Researcher: The target is small ribosomal subunit protein uS8: MSLQDPIANFLTSIRNAQKARKKSIFSTYSKIKYEIAKILEKEGYIQNCDLKKKKFFCIKIVLKYFQKQPVIENIKRISKPGLRIYSKKKDIPKIMGGMGIVILSTSKGIMTDKKARKMNLGGEIICSIS

The starting minibinder is: GLAYQKRQFALLADFMADPARDPKADDDDLDALLDLALQQIGQYLEARPAELGRPDEERVAQLRELQRRFAQGAPHDEMFRSVMRFLREAARQ

A model of the two together, with the target as the first chain:
Amino acid sequence: MSLQDPIANFLTSIRNAQKARKKSIFSTYSKIKYEIAKILEKEGYIQNCDLKKKKFFCIKIVLKYFQKQPVIENIKRISKPGLRIYSKKKDIPKIMGGMGIVILSTSKGIMTDKKARKMNLGGEIICSIS
Amino acid sequence: GLAYQKRQFALLADFMADPARDPKADDDDLDALLDLALQQIGQYLEARPAELGRPDEERVAQLRELQRRFAQGAPHDEMFRSVMRFLREAARQ
Repeated sequence: MSLQDPIANFLTSIRNAQKARKKSIFSTYSKIKYEIAKILEKEGYIQNCDLKKKKFFCIKIVLKYFQKQPVIENIKRISKPGLRIYSKKKDIPKIMGGMGIVILSTSKGIMTDKKARKMNLGGEIICSIS
Repeated sequence: GLAYQKRQFALLADFMADPARDPKADDDDLDALLDLALQQIGQYLEARPAELGRPDEERVAQLRELQRRFAQGAPHDEMFRSVMRFLREAARQ
């Protein structure tokens, strides 16, 4: 992943760490990354996430496994700096018939597809998890 | 420029060495810290201003060797010392 897409790099580090069955990862802090991590925690895809620190901020993510299998089966970057993908409130895709999630950036913040539909909001489709 | 890059290496070194964060933590935390450090070093070397020209070939080669050793499962304490030496030298120069 290029330096031009820090979110893609973040998602890739999660994917690679789960394939390697690692317990945790660290990622450099950004507000968007942290908000994605908090959603993943709330939705049960990671065990927890914590902010670490003073001058050099990073996010610690503790990965989640069930019966030795990664809880996250797929994690996919959708909108990219070179090709932004937007969705109106009625066009928000469902992943695996609703069994996965889509994370959007809306005028009211970063949220799941379920929350965005409930709030009647569209936005930029950041990523999907299943 | 070069002063910015040195500062970034110094900040990363301080983060790696912060005893409040690292109570001689389990090997998994040390693995995750080393992985982050190697990724950040790569990004700092790639972010050289265009006016400086080509990447520092010596430091890029040192990074590649550290990455190779890490991927091959070198002991984490050995890797930590090697990464810390790299960071401190790069921050001074």

Modeller: All structures and binding changes here are computer predictions, not measurements.

Researcher: What does Phe15→His do in the binder's first helix?

Modeller: It underperforms in silico. Phe15 packs against the target's Phe56 and Cys58, and with histidine the binder has no reliable placement. A smaller, more polar ring probably suits that hydrophobic patch less well. The starting design remains the template for further substitutions.

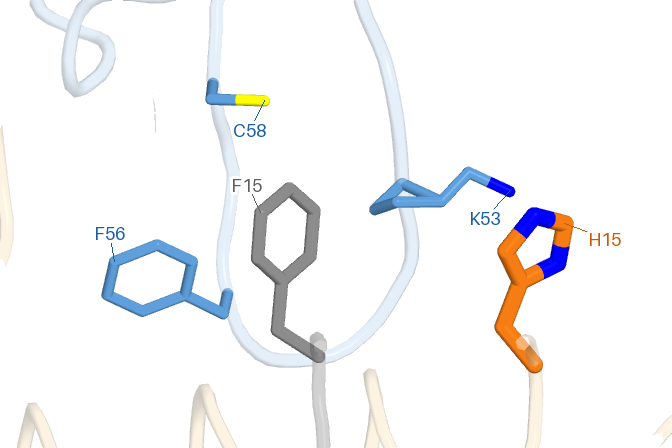
Phe15→His overlaid on the template's pose near target Lys53, Phe56 and Cys58, with the old side chain gray, the new one orange and target residues blue. Throughout, dashed lines are the polar contacts of just the one model drawn; the text counts only contacts that most of the models share.

Researcher: And Ala32→Leu, in the second helix?

Modeller: That is a large predicted loss. Ala32 rests against the target's strand residues Ile25 and Phe26, while the variant's position is uncertain. I infer that there is room for a methyl group and little more.

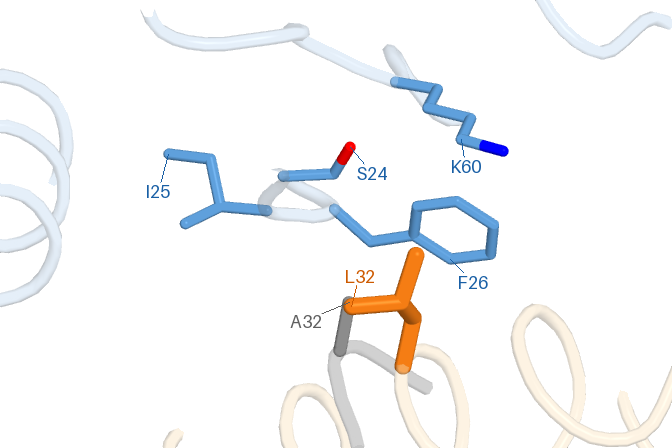
Ala32→Leu beside target Ser24, Ile25, Phe26 and Lys60.

Researcher: What about Phe15→Gln + Ala32→Tyr + Leu33→Trp?

Modeller: It comes out far behind in the prediction, with no dependable pose. Glutamine removes the ring facing target Phe56, and large aromatics may crowd target Phe26, which both Ala32 and Leu33 touch. The individual effects can't be separated.

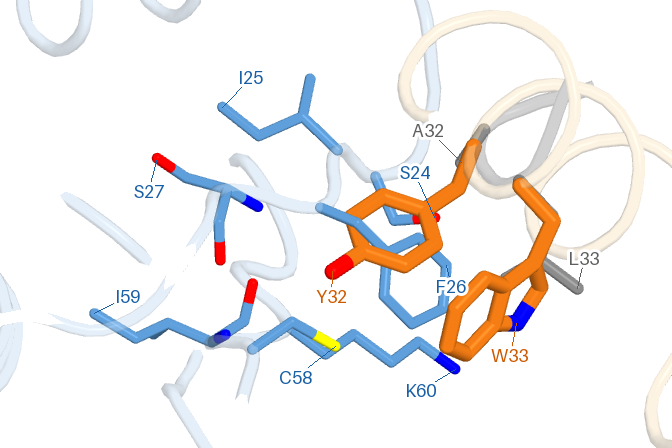
Ala32→Tyr + Leu33→Trp overlaid on the template's pose near target Ile25, Phe26 and Cys58.

Researcher: How does Leu12→Ile fare?

Modeller: Predicted affinity falls. Leu12 lies against target Phe56, and the variant doesn't dock convincingly. Isoleucine is similarly hydrophobic but branches nearer the backbone, so shape probably matters here.

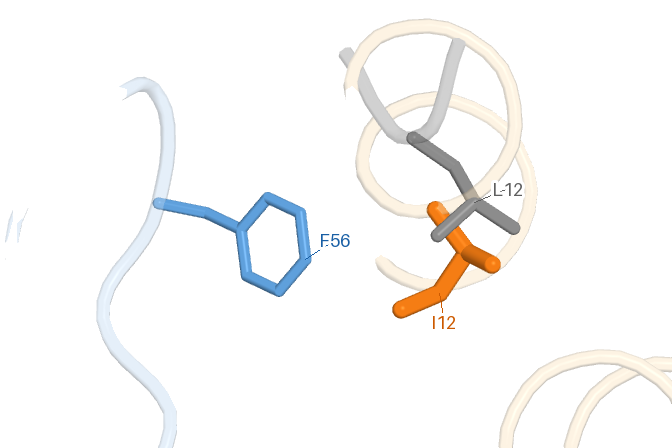
Leu12→Ile beside target Phe56.

Researcher: And Leu12→Ile + Asp29→Tyr + Leu33→Phe?

Modeller: It is predicted to bind far worse, and its placement is unresolved. Besides the isoleucine, tyrosine removes the charge behind Asp29's salt bridge to target Lys60, and phenylalanine adds bulk where Leu33 meets target Phe26. Either could deepen the loss.

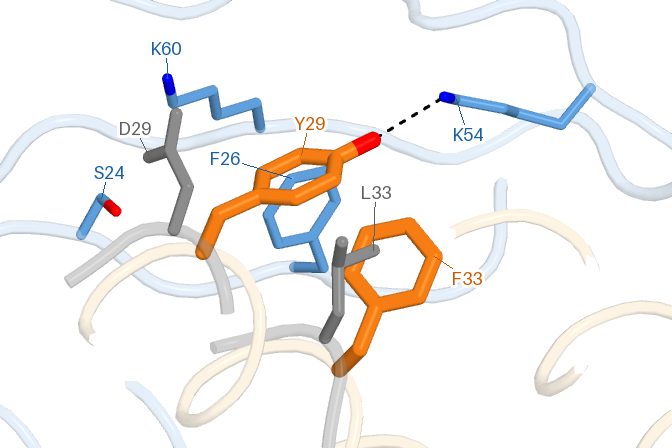
Asp29→Tyr + Leu33→Phe near target Ser24, Phe26 and Lys60.

Researcher: What happens with Leu11→Gln + Leu12→Phe + Phe15→Trp?

Modeller: A predicted loss. In the template, Leu11 touches target Lys55, while Leu12 and Phe15 share target Phe56. Enlarging both may overfill that space, though without a trustworthy pose this is only a guess.

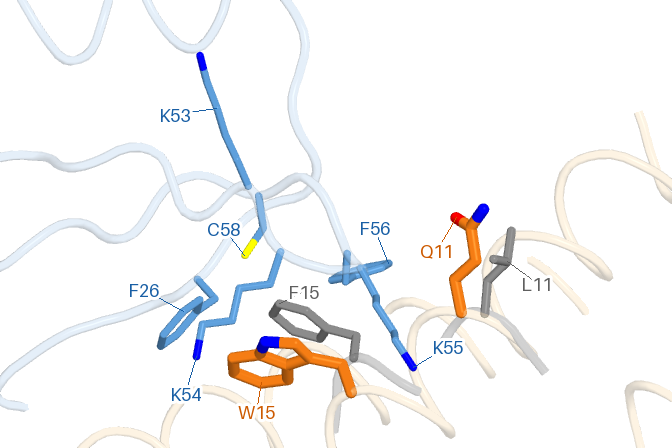
Phe15→Trp + Leu11→Gln near target Phe26, Lys55, Phe56 and Cys58.

Researcher: Leu33→Gly + Gln43→Asp?

Modeller: The pair underperforms badly in silico, leaving the arrangement in doubt. Glycine removes the side chain against target Phe26 and tends to loosen helices. Aspartate puts a charge where Gln43 meets the target's nonpolar Leu3. Both are plausible costs.

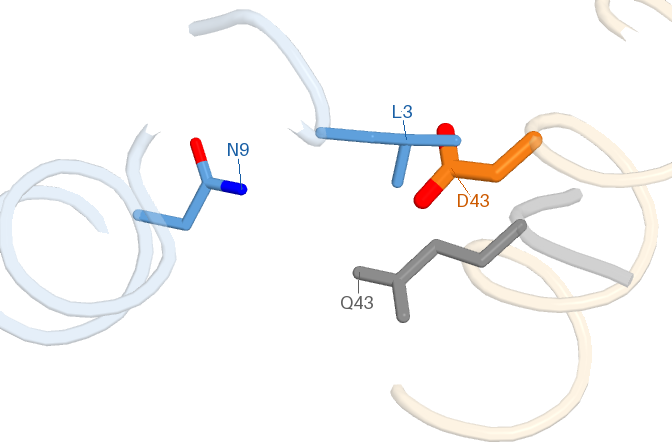
Gln43→Asp overlaid on the template's pose near target Leu3 and Asn9.

Researcher: What does Tyr44→Val give?

Modeller: It comes out behind in the prediction, without a clear binding position. Tyr44 only grazes target Phe56, so that contact explains little. The ring might also support the binder's own fold.

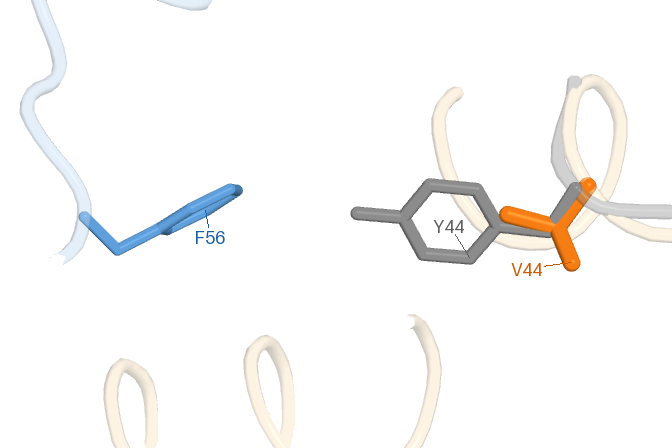
Tyr44→Val near target Phe56.

Researcher: And Leu11→Gln + Asp28→Ile?

Modeller: Predicted affinity falls sharply, and no firm pose emerges. Leu11 originally contacts target Lys55, and Asp28 target Lys23. Losing an acid beside a lysine may hurt, but neither substitution appears alone.

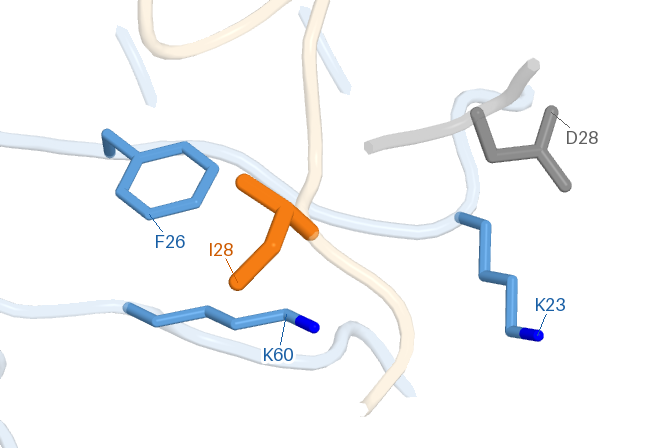
Asp28→Ile overlaid on the template's pose near target Lys23, Phe26 and Lys60.

Researcher: How about Arg21→Glu + Asp31→Glu?

Modeller: It is predicted to bind worse and can't be placed with confidence. Arg21 has no stable target contact, while Asp31 forms a salt bridge with target Lys22. Glutamate keeps that charge with a longer reach. Evidently, making the binder more acidic doesn't guarantee a predicted gain near lysines.

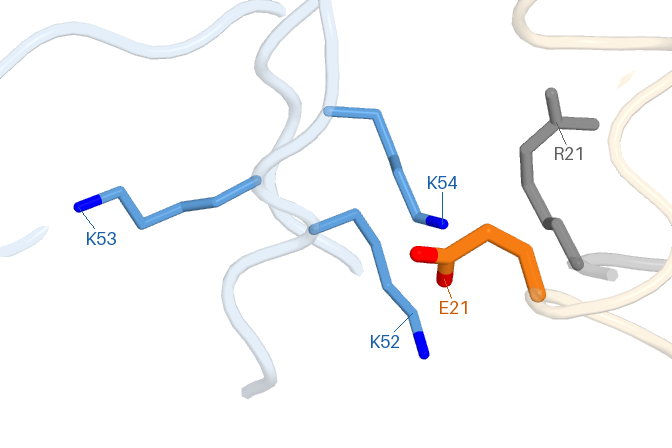
Arg21→Glu near target Lys52, Lys53 and Lys54.

Researcher: What about Gln39→Glu, in the second helix?

Modeller: It outperforms the template in silico and replaces it. Gln39 has no lasting target contact, whereas Glu39 brushes target Asn9. So light a touch hardly explains the gain, though the negative charge may suit this basic target.

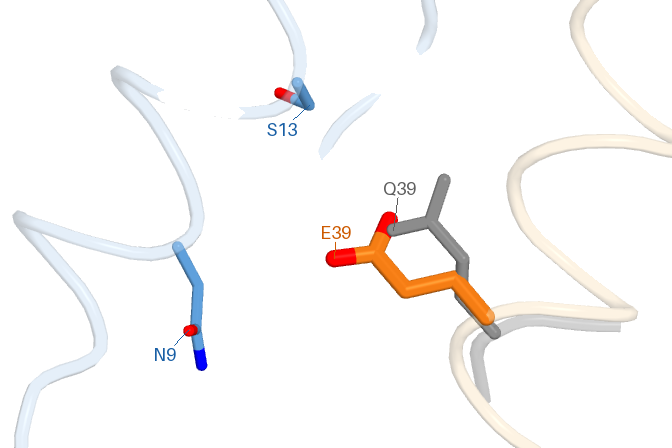
Gln39→Glu near target Asn9 and Ser13.

Researcher: And Phe70→His, in the third helix?

Modeller: Predicted affinity rises, so His70 joins Glu39 in the template. Neither ring makes steady contact with the target. Elsewhere, binder Asp29 gains a hydrogen bond to target Ser24, and Asp31 loses its salt bridge to target Lys22. The effect is presumably indirect, perhaps a shift in how the helices sit.

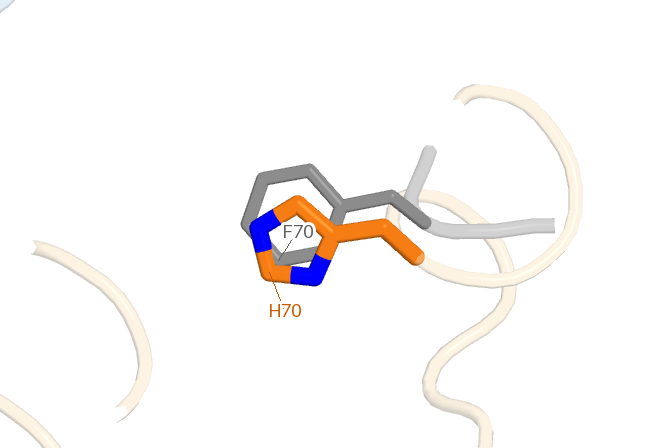
Phe70→His, with no target residue close enough to draw.

Researcher: What does Asp31→Ser do on that template?

Modeller: It brings a predicted loss. Neither residue now holds a target contact, but binder Leu36 loses a contact that it has in this template with target Phe56. The aspartate may help through longer-range attraction or by positioning its helix.

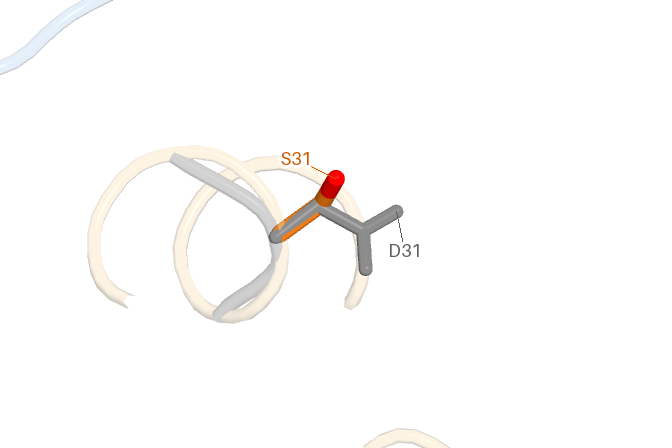
Asp31→Ser, with no target residue within drawing range.

Researcher: Met84→Ile, in the fourth helix?

Modeller: The variant underperforms in silico. Neither side chain engages the target, and binder Asp22 actually gains a salt bridge to target Lys60. The contacts don't account for this result.

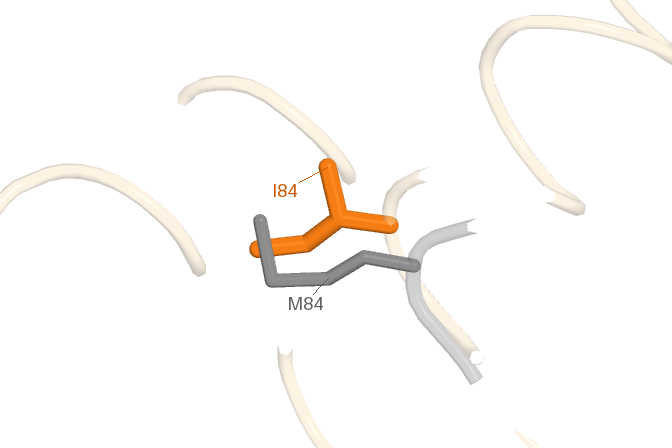
Met84→Ile, with no target residue near enough to show.

Researcher: And Ala32→Val + Leu36→Val?

Modeller: A large predicted loss, with the docking unsettled. Valine adds bulk where Ala32 meets target Ile25 and Phe26, echoing the earlier leucine. It also shortens Leu36, which reaches target Phe26, Ser27 and Phe56. Valine's modest helix propensity may add to the cost.

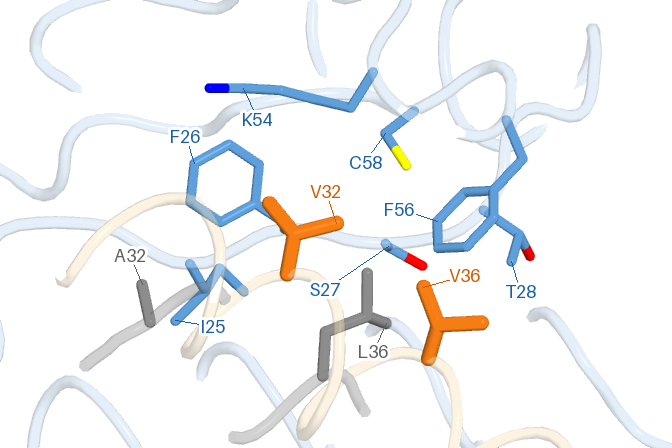
Leu36→Val + Ala32→Val near target Ile25, Phe26, Ser27 and Phe56.

Researcher: How does Pro19→Phe + Gln43→Tyr do?

Modeller: It comes out ahead in the prediction and becomes the template. Pro19, in the first helix, has no consistent target contact, but Phe19 packs against target Phe26. Tyr43 keeps the glutamine's contact with target Leu3 and adds Ser2 and Asn9. Both rings plausibly bury more surface, so neither gets sole credit.

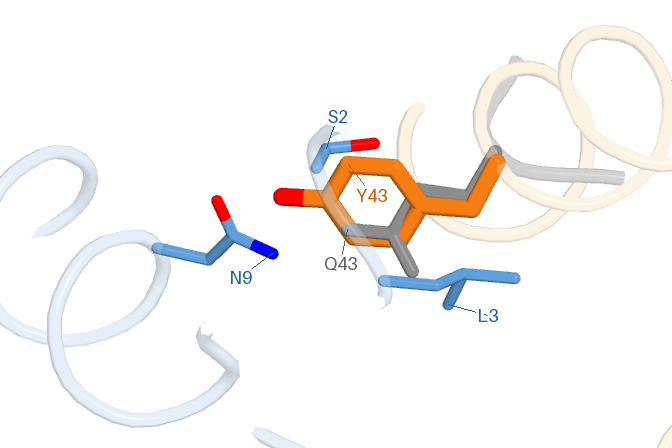
Gln43→Tyr beside target Ser2, Leu3 and Asn9.

Researcher: And Leu11→Lys + Leu30→Lys + Tyr43→Phe?

Modeller: It is predicted to bind better, and all three carry forward. Lys11 retains the leucine's contacts with target Lys55 and Phe56, probably through its long hydrocarbon stem. Position 30 stays out of steady contact. Phe43 keeps target Leu3 and Asn9 and trades Ser2 for Met1, which may suit a ring without a hydroxyl. Binder Asp18 also gains contact with target Lys55, while Leu36 loses target Phe56. Which substitution drives the gain is unclear.

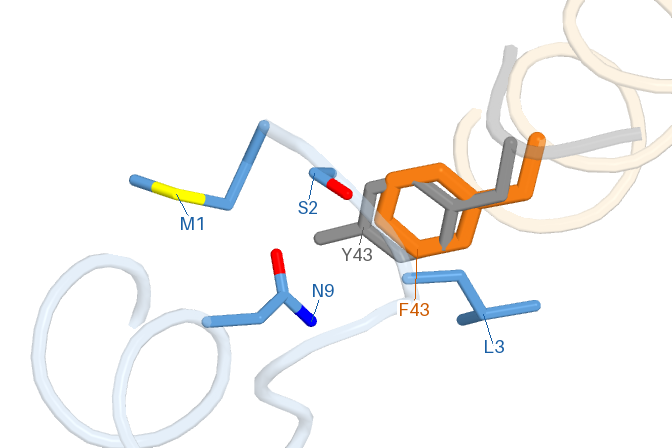
Tyr43→Phe beside target Met1, Ser2, Leu3 and Asn9.

Researcher: Which design is best overall?

Modeller: The one from that step, which has a confidently modelled interface and is predicted to bind far better than the start. It carries Leu11→Lys + Pro19→Phe + Leu30→Lys + Gln39→Glu + Gln43→Phe + Phe70→His.

Its sequence is: GLAYQKRQFAKLADFMADFARDPKADDDDKDALLDLALEQIGFYLEARPAELGRPDEERVAQLRELQRRHAQGAPHDEMFRSVMRFLREAARQ

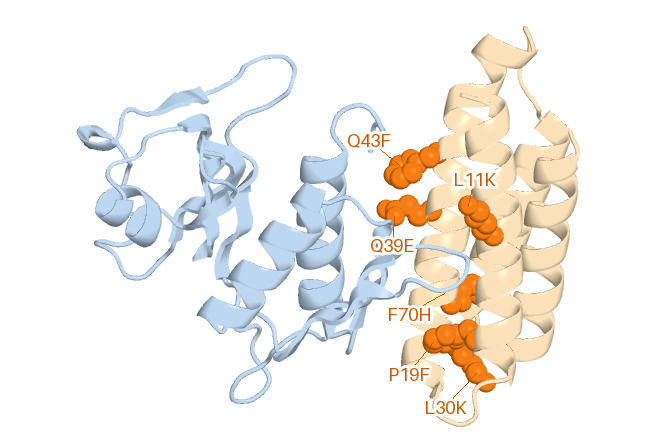
The final complex, with the target pale blue, the binder pale orange and side chains that differ from the start as orange spheres.

Researcher: What does this target want from a binder?

Modeller: The predictions favor a closely fitted hydrophobic center over target Phe26 and Phe56, built from binder Leu12, Phe15, Leu33 and Leu36, with a small alanine at 32. Aromatic rings at 19 and 43 extend the packing, toward target Phe26 and the target's N-terminus respectively. Position 11 accommodates leucine or lysine.

Around that center, binder aspartates meet target lysines: Asp18 with Lys55, Asp26 and Asp28 with Lys23, Asp29 with Lys60, and Asp35 with Lys22. Binder Gln40 rests against target Thr28. Glu39 and His70 are favored too, for less obvious reasons.

The predictions argue against bulk at 32, histidine at 15, isoleucine at 12 or 84, valine at 44 and serine at 31. They also discourage resizing Leu33 or Leu36, or replacing Asp28 or Asp29 with hydrophobic residues, although that evidence comes only from combined substitutions.